# Mutations in a nanobody designed against an MmcQ-like protein

The target was an MmcQ-like protein from Corynebacterium.

Target sequence: MSTPLFDTARARCHDLPGAEKTFPFDGHNADIEVWKVRGKMFAMLTRGVVTLKADPHEAEMLRATHDWIQPGWHMNKRHWISVGDGVFAEGAQYLHDLVTDSYLLVAAGLPRRRRPVDPATFGRDEGG

Starting nanobody (numbered sequentially along the chain): EVQLVESGGGLVQAGGSLRLSCVASGITAGIGIMAWYRQPPGNERDWVATIEDEIIKAADSVKGRFTVSRDNAKNTLYLQMNSLEPEDTATYYCWDLEPEIWGQGTLVTVSS

A model of the two together, with the target as the first chain:
Amino acid sequence: MSTPLFDTARARCHDLPGAEKTFPFDGHNADIEVWKVRGKMFAMLTRGVVTLKADPHEAEMLRATHDWIQPGWHMNKRHWISVGDGVFAEGAQYLHDLVTDSYLLVAAGLPRRRRPVDPATFGRDEGG
Amino acid sequence: EVQLVESGGGLVQAGGSLRLSCVASGITAGIGIMAWYRQPPGNERDWVATIEDEIIKAADSVKGRFTVSRDNAKNTLYLQMNSLEPEDTATYYCWDLEPEIWGQGTLVTVSS
Repeated sequence: MSTPLFDTARARCHDLPGAEKTFPFDGHNADIEVWKVRGKMFAMLTRGVVTLKADPHEAEMLRATHDWIQPGWHMNKRHWISVGDGVFAEGAQYLHDLVTDSYLLVAAGLPRRRRPVDPATFGRDEGG
Repeated sequence: EVQLVESGGGLVQAGGSLRLSCVASGITAGIGIMAWYRQPPGNERDWVATIEDEIIKAADSVKGRFTVSRDNAKNTLYLQMNSLEPEDTATYYCWDLEPEIWGQGTLVTVSS
């Protein structure tokens, strides 16, 4: 499915080092697009939302602040948010940054030698 | 800390029925996306059926014969298998999308 929400999220996922697009169920459901880094999910695009990992405290604050952010429908909903197209009221860069944050959280959970980037320094040249 | 445990496998004659259970242990606020797979002896593991919240999809080879359901109060996913054929003989696995976890499997043998 191609929507502005998915196109924006997909473009960022594609640009992240080591990110790989997958489809679960041996490809029998192309409506569920999953992005992984070193085999770990950091983004899921389906049902009109982009589901991303977030720090539990940050996830709670994001949901309280924006009605277009809902809990993810995963087993650990404290760590996952689902972002709707209302995010564009904040601008496409906001979505771009949420995708990046999810990727970095997941990368930080990998053994150091398996990380495609250093989560502590990746993107630190964004001074302006 | 999430674990999937399948049960209900066994020996059944062709044309019979069997219900498999998959109990998910760990922290959950409901089952989001889970699936059943099977691995016939000497073959690769194949997708059987998926539940996505309220939406259920099944492979063509089992459509109309196999039904997926869940009981959120028991954190249990079910696979009801009817009109079983010898070709359905396999080890059946429960799978969860996130975290990606496989159960240990339960063997179903369908005799002719």

Every structure and every effect on binding described here was predicted by computer, and none was measured.

1. p.Ile33Tyr was predicted to be binding-neutral. In the binder's CDR1, Ile33 had packed against target Phe25 and Met44. Tyrosine kept Met44 but exchanged Phe25 for target Ile32, while binder Glu52 picked up Phe25. The hydrophobic contacts seemed merely redistributed, and the starting design was kept.

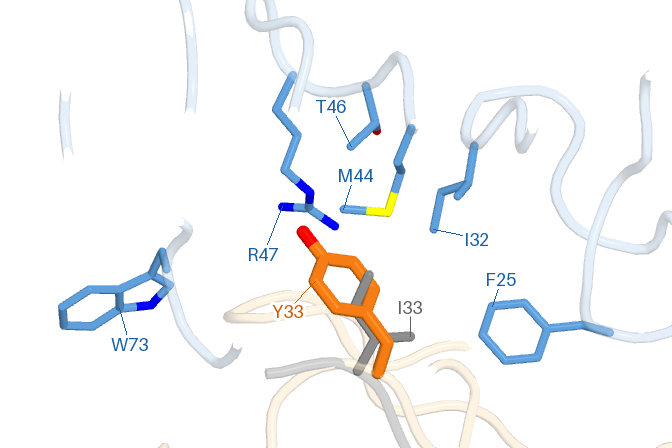
p.Ile33Tyr near target Phe25, Ile32 and Met44, with the old side chain gray, the new one orange and target residues blue. Each close-up shows one of several predicted models, with close polar atoms joined by dashes; only those that persist from model to model count as bonds in the text.

2. With p.Ala29Pro/p.Asp96Gly, predicted affinity stayed about level with the best design so far. Binder Ala29 in CDR1 had only grazed target Met75, and proline made no lasting contact. Neither did aspartate or glycine at CDR3 position 96, so there was apparently little to lose. Elsewhere, binder Trp47 gained a backbone hydrogen bond to target Asp26, but binder Asp46 approached that same negative charge. Neither mutation was kept.

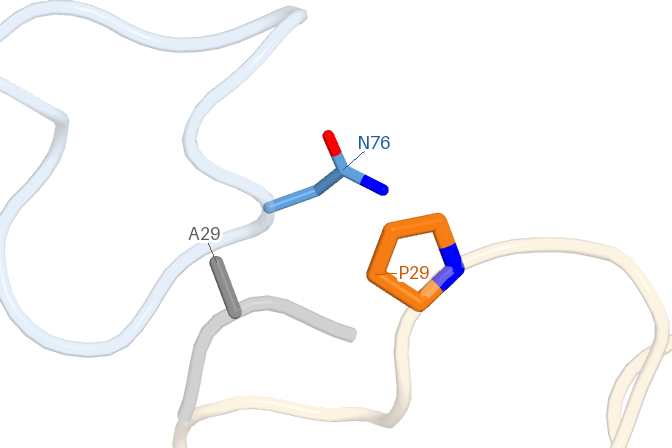
p.Ala29Pro near target Asn76, with the old binder laid onto the new pose.

3. As for p.Gly32Gln/p.Pro99Tyr, the binder was modelled to hold the target more loosely. In CDR1, glutamine packed on target His74, where glycine had only brushed Trp73. In CDR3, tyrosine just reached target Asn76. Neighbouring binder Glu98 gained a hydrogen bond to target Trp80 but stopped packing against it and Met41. That lost packing may have outweighed the additions, and the pair was dropped.

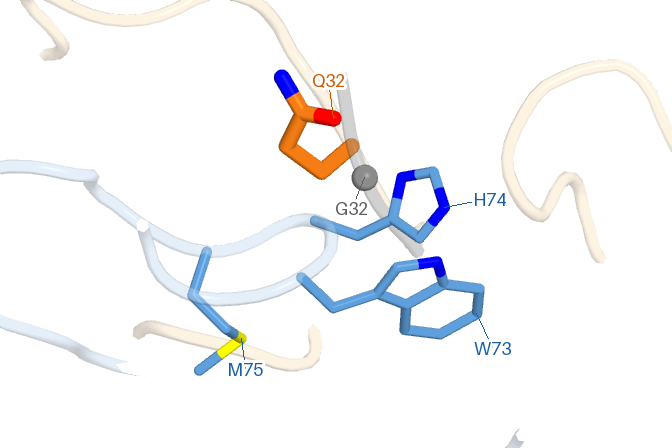
p.Gly32Gln beside target Trp73, His74 and Met75.

4. p.Asp96Ser/p.Leu97Val was likely a major setback for binding, and was discarded. The model could no longer place the binder reliably. Of these CDR3 residues, Asp96 had made no steady contact, while Leu97 had lightly touched target Pro24, Val34 and Met44. Shorter, beta-branched valine may have fitted that hydrophobic patch poorly, although the serine could also have contributed.

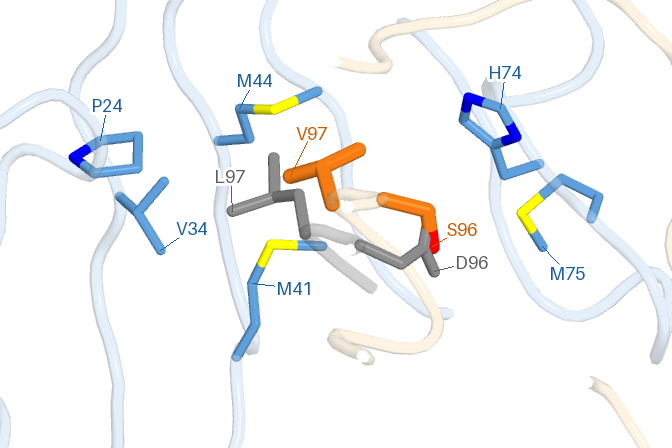
p.Asp96Ser/p.Leu97Val with target Pro24, Val34, Met41 and Met44.

5. The p.Gly32Asp/p.Leu97Asn variant was expected to be far less able to bind, and was set aside. No trustworthy pose emerged. It put a charge in place of the binder glycine beside target Trp73, and a polar amide in place of the leucine facing target Pro24, Val34 and Met44. Polar groups are costly to bury without partners, so either mutation could have been responsible.

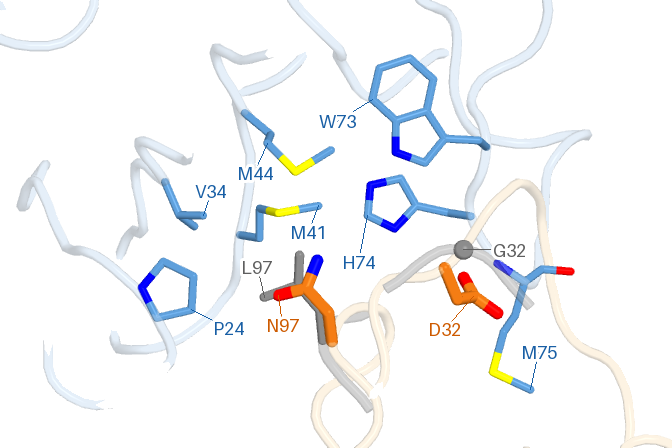
p.Gly32Asp/p.Leu97Asn near target Val34, Met44 and Trp73, with the variant laid onto the earlier design's pose.

6. p.Thr28Glu/p.Asp53Gly was a predicted gain for binding. Binder Thr28 in CDR1 had made no steady contact. Glutamate formed a backbone-to-backbone hydrogen bond with target Asn76, packed on Lys77 and hydrogen-bonded to the backbone of Arg78; a long acidic side chain plausibly suited this basic loop. In CDR2, glycine gave up the aspartate's salt bridge to target Arg47 and only skimmed His74. The two effects could not be separated, and both mutations passed into the best design so far.

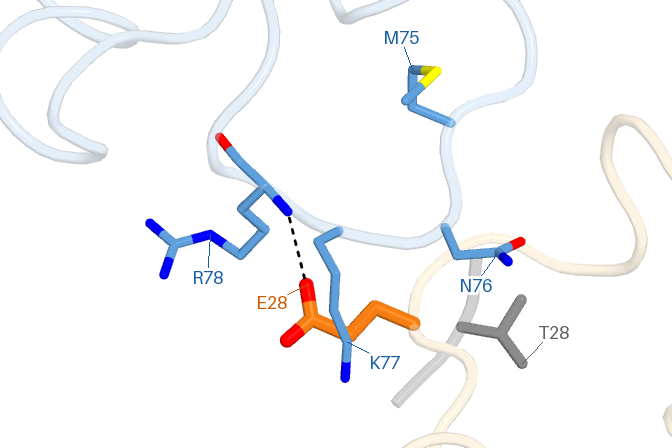
p.Thr28Glu beside target Asn76, Lys77 and Arg78.

7. After p.Gly30Asn, computed affinity was essentially unchanged from the best design so far. This CDR1 position of the binder swapped a glancing contact with target Asn76 for an equally faint one with Met75. There seemed to be room for a side chain but little for it to do, and glycine stayed.

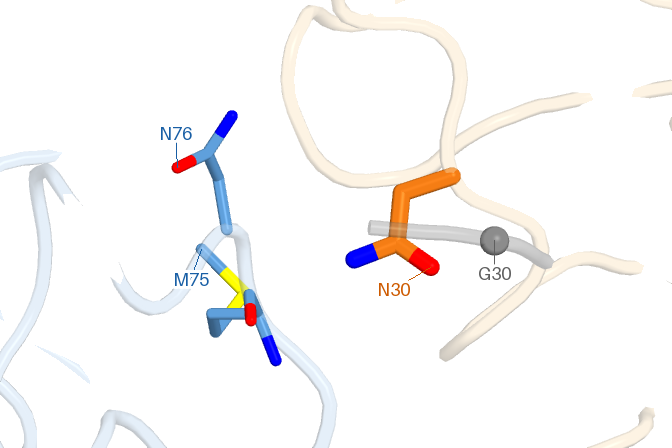
p.Gly30Asn near target Met75 and Asn76, with the old binder laid onto the new pose.

8. With p.Gly53Ile/p.Pro99Phe, the binder was predicted to bind far more loosely, and no dependable pose was found. Binder Gly53 had lain at the edge of target His74, and Pro99 had no steady partner. Isoleucine may have crowded CDR2, or losing proline's rigid ring may have reshaped CDR3, as it might have in trial 3. The earlier contacts could not settle this, and neither mutation was kept.

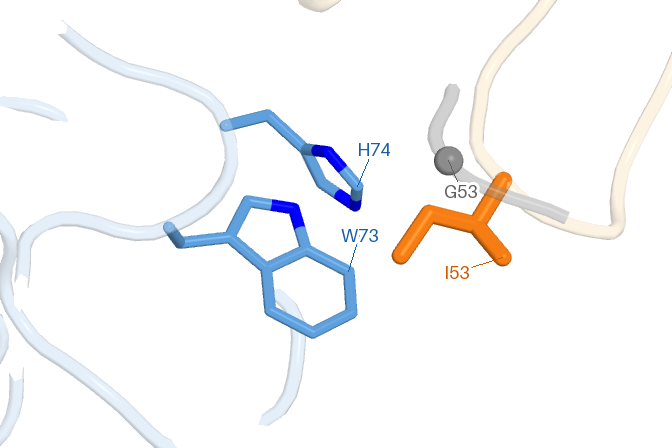
p.Gly53Ile near target Trp73 and His74.

9. p.Glu28Asn/p.Glu98Leu was likely a severe setback for binding, and was rejected. The modelled complex became uncertain. Binder Glu28 had held target Asn76 to Arg78, while Glu98 in CDR3 had packed on target Met41, Met75 and Trp80. Asparagine was shorter and uncharged, and leucine, though seemingly suited to those hydrophobic neighbours, had a different shape and no polar tip. Two contact sites had been altered at once, leaving the cause open.

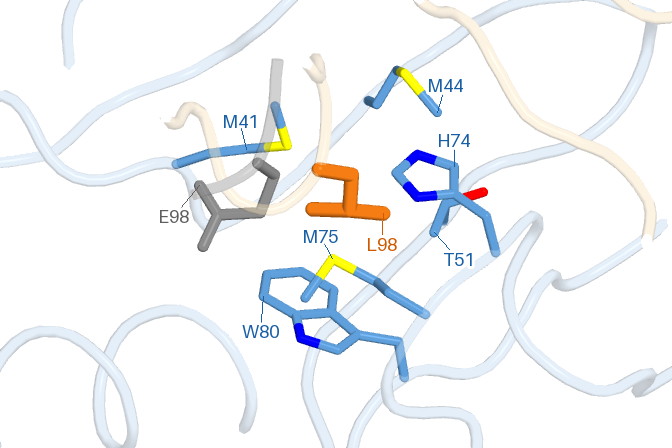
p.Glu98Leu among target Met41, Met75 and Trp80.

10. The p.Ile33Val variant was expected to be less able to bind. In the best design so far, binder Ile33 packed on target Met44 and Trp73. Valine kept Trp73 and touched Phe25 and Ile32, but lost Met44. Since tyrosine had kept that contact and been tolerated in trial 1, reaching the methionine may have mattered. Isoleucine was retained.

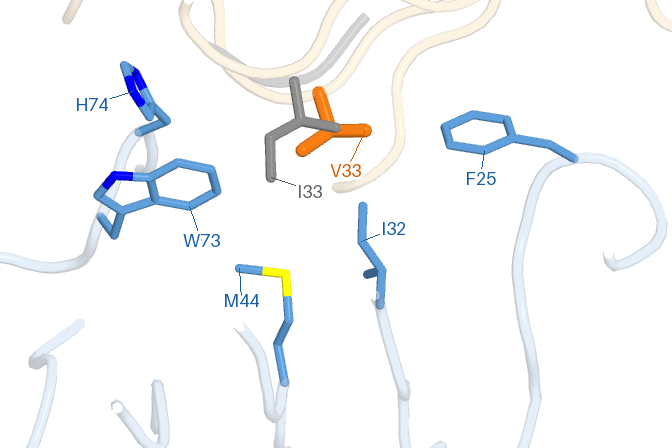
p.Ile33Val among target Phe25, Ile32, Met44 and Trp73.

11. p.Ile27Lys/p.Ala35Glu was a large predicted loss for binding, and was abandoned. It yielded no credible pose. In CDR1, Ile27 had packed on target Asn76, and Ala35 on target Phe25. Lysine brought positive charge near an already basic loop, while glutamate put a larger, charged group against an aromatic ring. Either mismatch could have disrupted the interface.

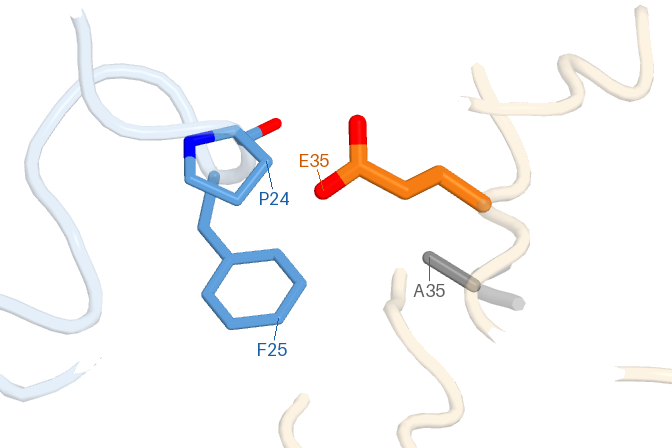
p.Ala35Glu beside target Pro24 and Phe25.

12. With p.Trp95Leu, predicted affinity improved over the best design so far. Like tryptophan, leucine at this CDR3 position packed on target Phe25, but the surrounding contacts shifted. Binder framework residue Tyr37 traded its hydrogen bond to the Phe25 backbone for packing and a hydrogen bond with target Asp26. Binder Thr50 took over from Glu52 in hydrogen-bonding to target Asn29, and binder Trp47 left Phe25. The smaller side chain may have let this target loop settle more comfortably, and the mutation was carried forward.

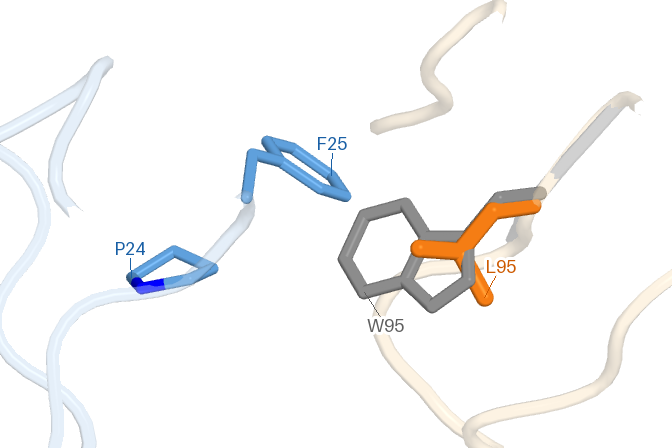
p.Trp95Leu beside target Pro24 and Phe25.

13. As for p.Ile33Leu/p.Glu52Asp, the binder was modelled to bind much more loosely. Leucine preserved packing on target Phe25, Met44 and His74 and added Trp73, but lost the backbone hydrogen bond to His74. In CDR2, the shorter aspartate lost the salt bridge to target Arg47 and the packing on Ile32, meeting Trp73 instead, yet remained near negatively charged target Asp31. Binder Gly26 and Glu28 also lost contacts with target Asn76 and Lys77. Extra packing apparently did not make up for these losses, and the pair was dropped.

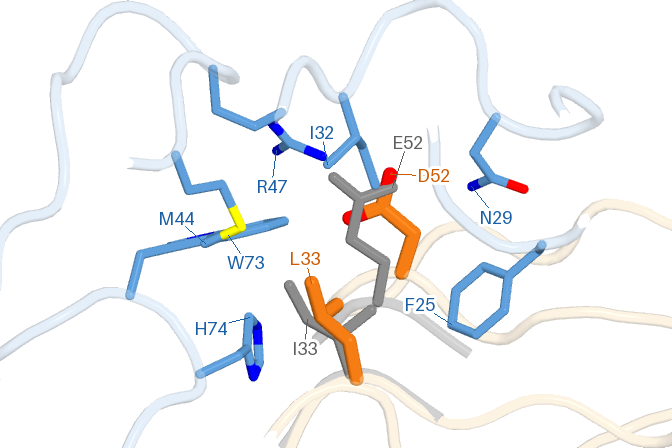
p.Ile33Leu/p.Glu52Asp among target Phe25, Met44, Arg47, Trp73 and His74.

14. p.Glu28Gly/p.Lys57Asp was likely a major setback for binding, and was not kept. Binder Glu28 by now formed salt bridges with target Lys77 and Arg78. Glycine barely reached Asn76, and its CDR1 neighbours lost contacts with that loop. In CDR2, Lys57 had paired with target Asp31, despite lying near positive Arg47, whereas aspartate only grazed target Asn29. Removing complementary charges at both sites offered a plausible explanation.

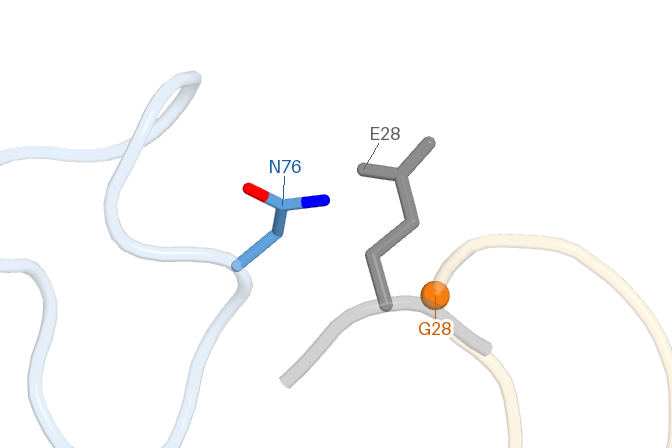
p.Glu28Gly near target Asn76, with the old binder laid onto the new pose.

15. The p.Ile31Asn variant was expected to be less able to bind, so isoleucine stayed. Binder Ile31 had no steady target contact, and asparagine merely brushed target His74. Binder Ile55 gained packing on target Arg47, but Gly26 and Glu28 lost contacts with target Asn76 and Lys77. The isoleucine may therefore have worked indirectly, supporting the shape of CDR1.

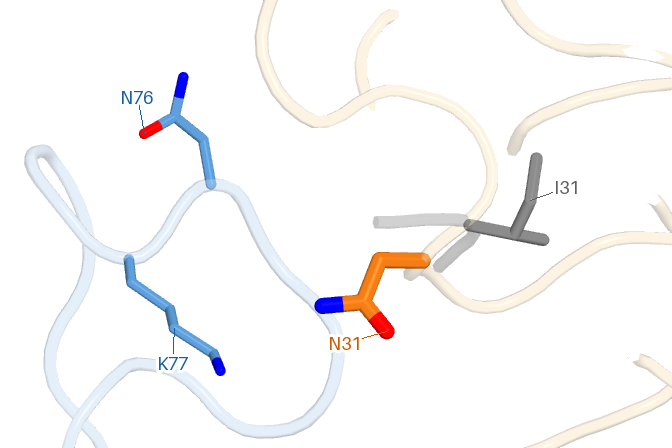
p.Ile31Asn with target Asn76 and Lys77.

16. p.Leu97Ile was a predicted loss for binding, and was discarded. Both side chains packed on target Pro24 and Phe25, so the local contacts did not explain it. Binder Glu98 gained a hydrogen bond to the backbone of target Met41, but binder residues 26 to 28 lost contacts with target Asn76 and Lys77. Leucine's particular shape may have helped seat the binder, consistent with the poor results of the valine and asparagine variants.

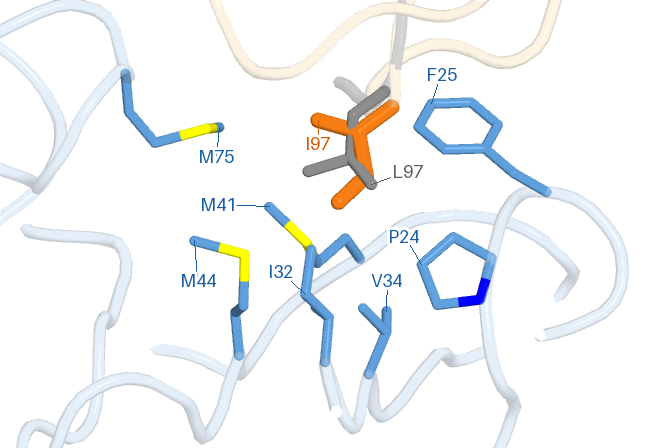
p.Leu97Ile among target Pro24, Phe25, Val34 and Met44.

17. With p.Glu52Met/p.Asp96Ser, computed affinity fell far below that of the best design so far. Methionine packed on target Ile32 and Trp73 and removed the like-charge pairing with Asp31, but forfeited the salt bridge to Arg47. Binder Asp96, dispensable in trial 2, now hydrogen-bonded to target Asn76, and serine lost that bond. Binder residues 26 to 28 again shed contacts with the same loop. Either lost polar interaction could have mattered, and neither mutation was kept.

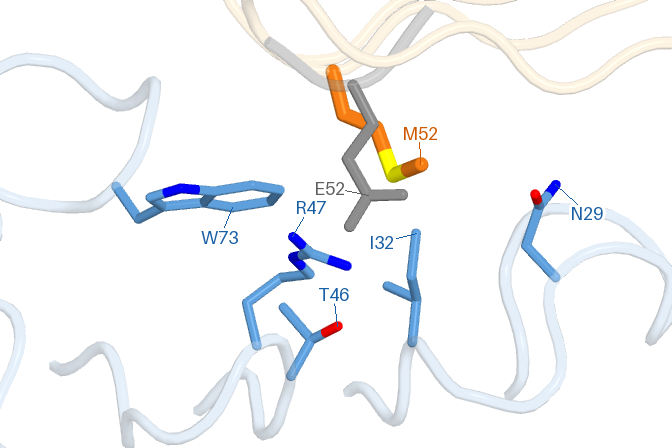
p.Glu52Met near target Ile32, Arg47 and Trp73.

The best design overall came from trial 12 and carried p.Thr28Glu/p.Asp53Gly/p.Trp95Leu. It was predicted to bind far better than the starting nanobody, with a confidently modelled interface.

Final sequence: EVQLVESGGGLVQAGGSLRLSCVASGIEAGIGIMAWYRQPPGNERDWVATIEGEIIKAADSVKGRFTVSRDNAKNTLYLQMNSLEPEDTATYYCLDLEPEIWGQGTLVTVSS

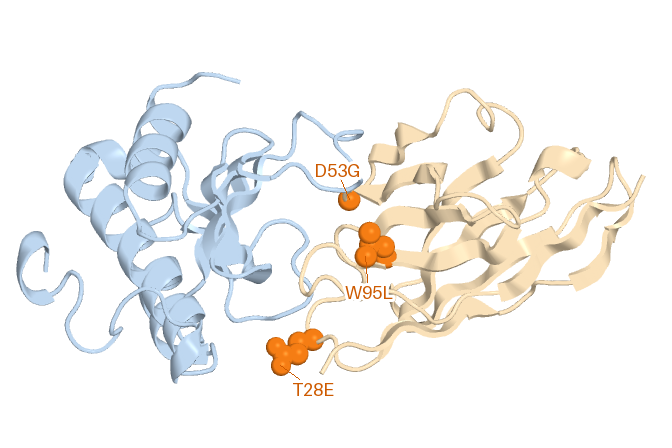
The final complex, with the target pale blue, the binder pale orange and side chains that differ from the start as orange spheres.

The predictions favored a binder that held two target loops together. Around target Phe25, they favored hydrophobic side chains of modest size: binder Ile33, also reaching Met44, small Ala35, and leucines at 95 and 97. Binder Tyr37 and Thr50 added hydrogen bonds to target Asp26 and Asn29. Along target His74 to Arg78, they favored backbone hydrogen bonds from CDR1 and an acidic residue at binder position 28, with Asp96 bonding to Asn76 and Ile31 apparently supporting CDR1.

The favored design also paired binder Glu52 with target Arg47, Lys57 with Asp31, and Glu100 with Lys36, while binder Glu98 lay against target Met41, Met75 and Trp80.

Single mutations argued against valine at binder position 33, asparagine at 31 and isoleucine at 97, and for leucine over tryptophan at 95. Paired mutations argued less decisively against removing salt bridges at 28, 52 or 57, adding charge at 27, 32 or 35, and adding bulk at 53 or 99. Above all, the predictions favored keeping CDR1 against target Asn76 and Lys77, a hold that loosened even after mutations made elsewhere.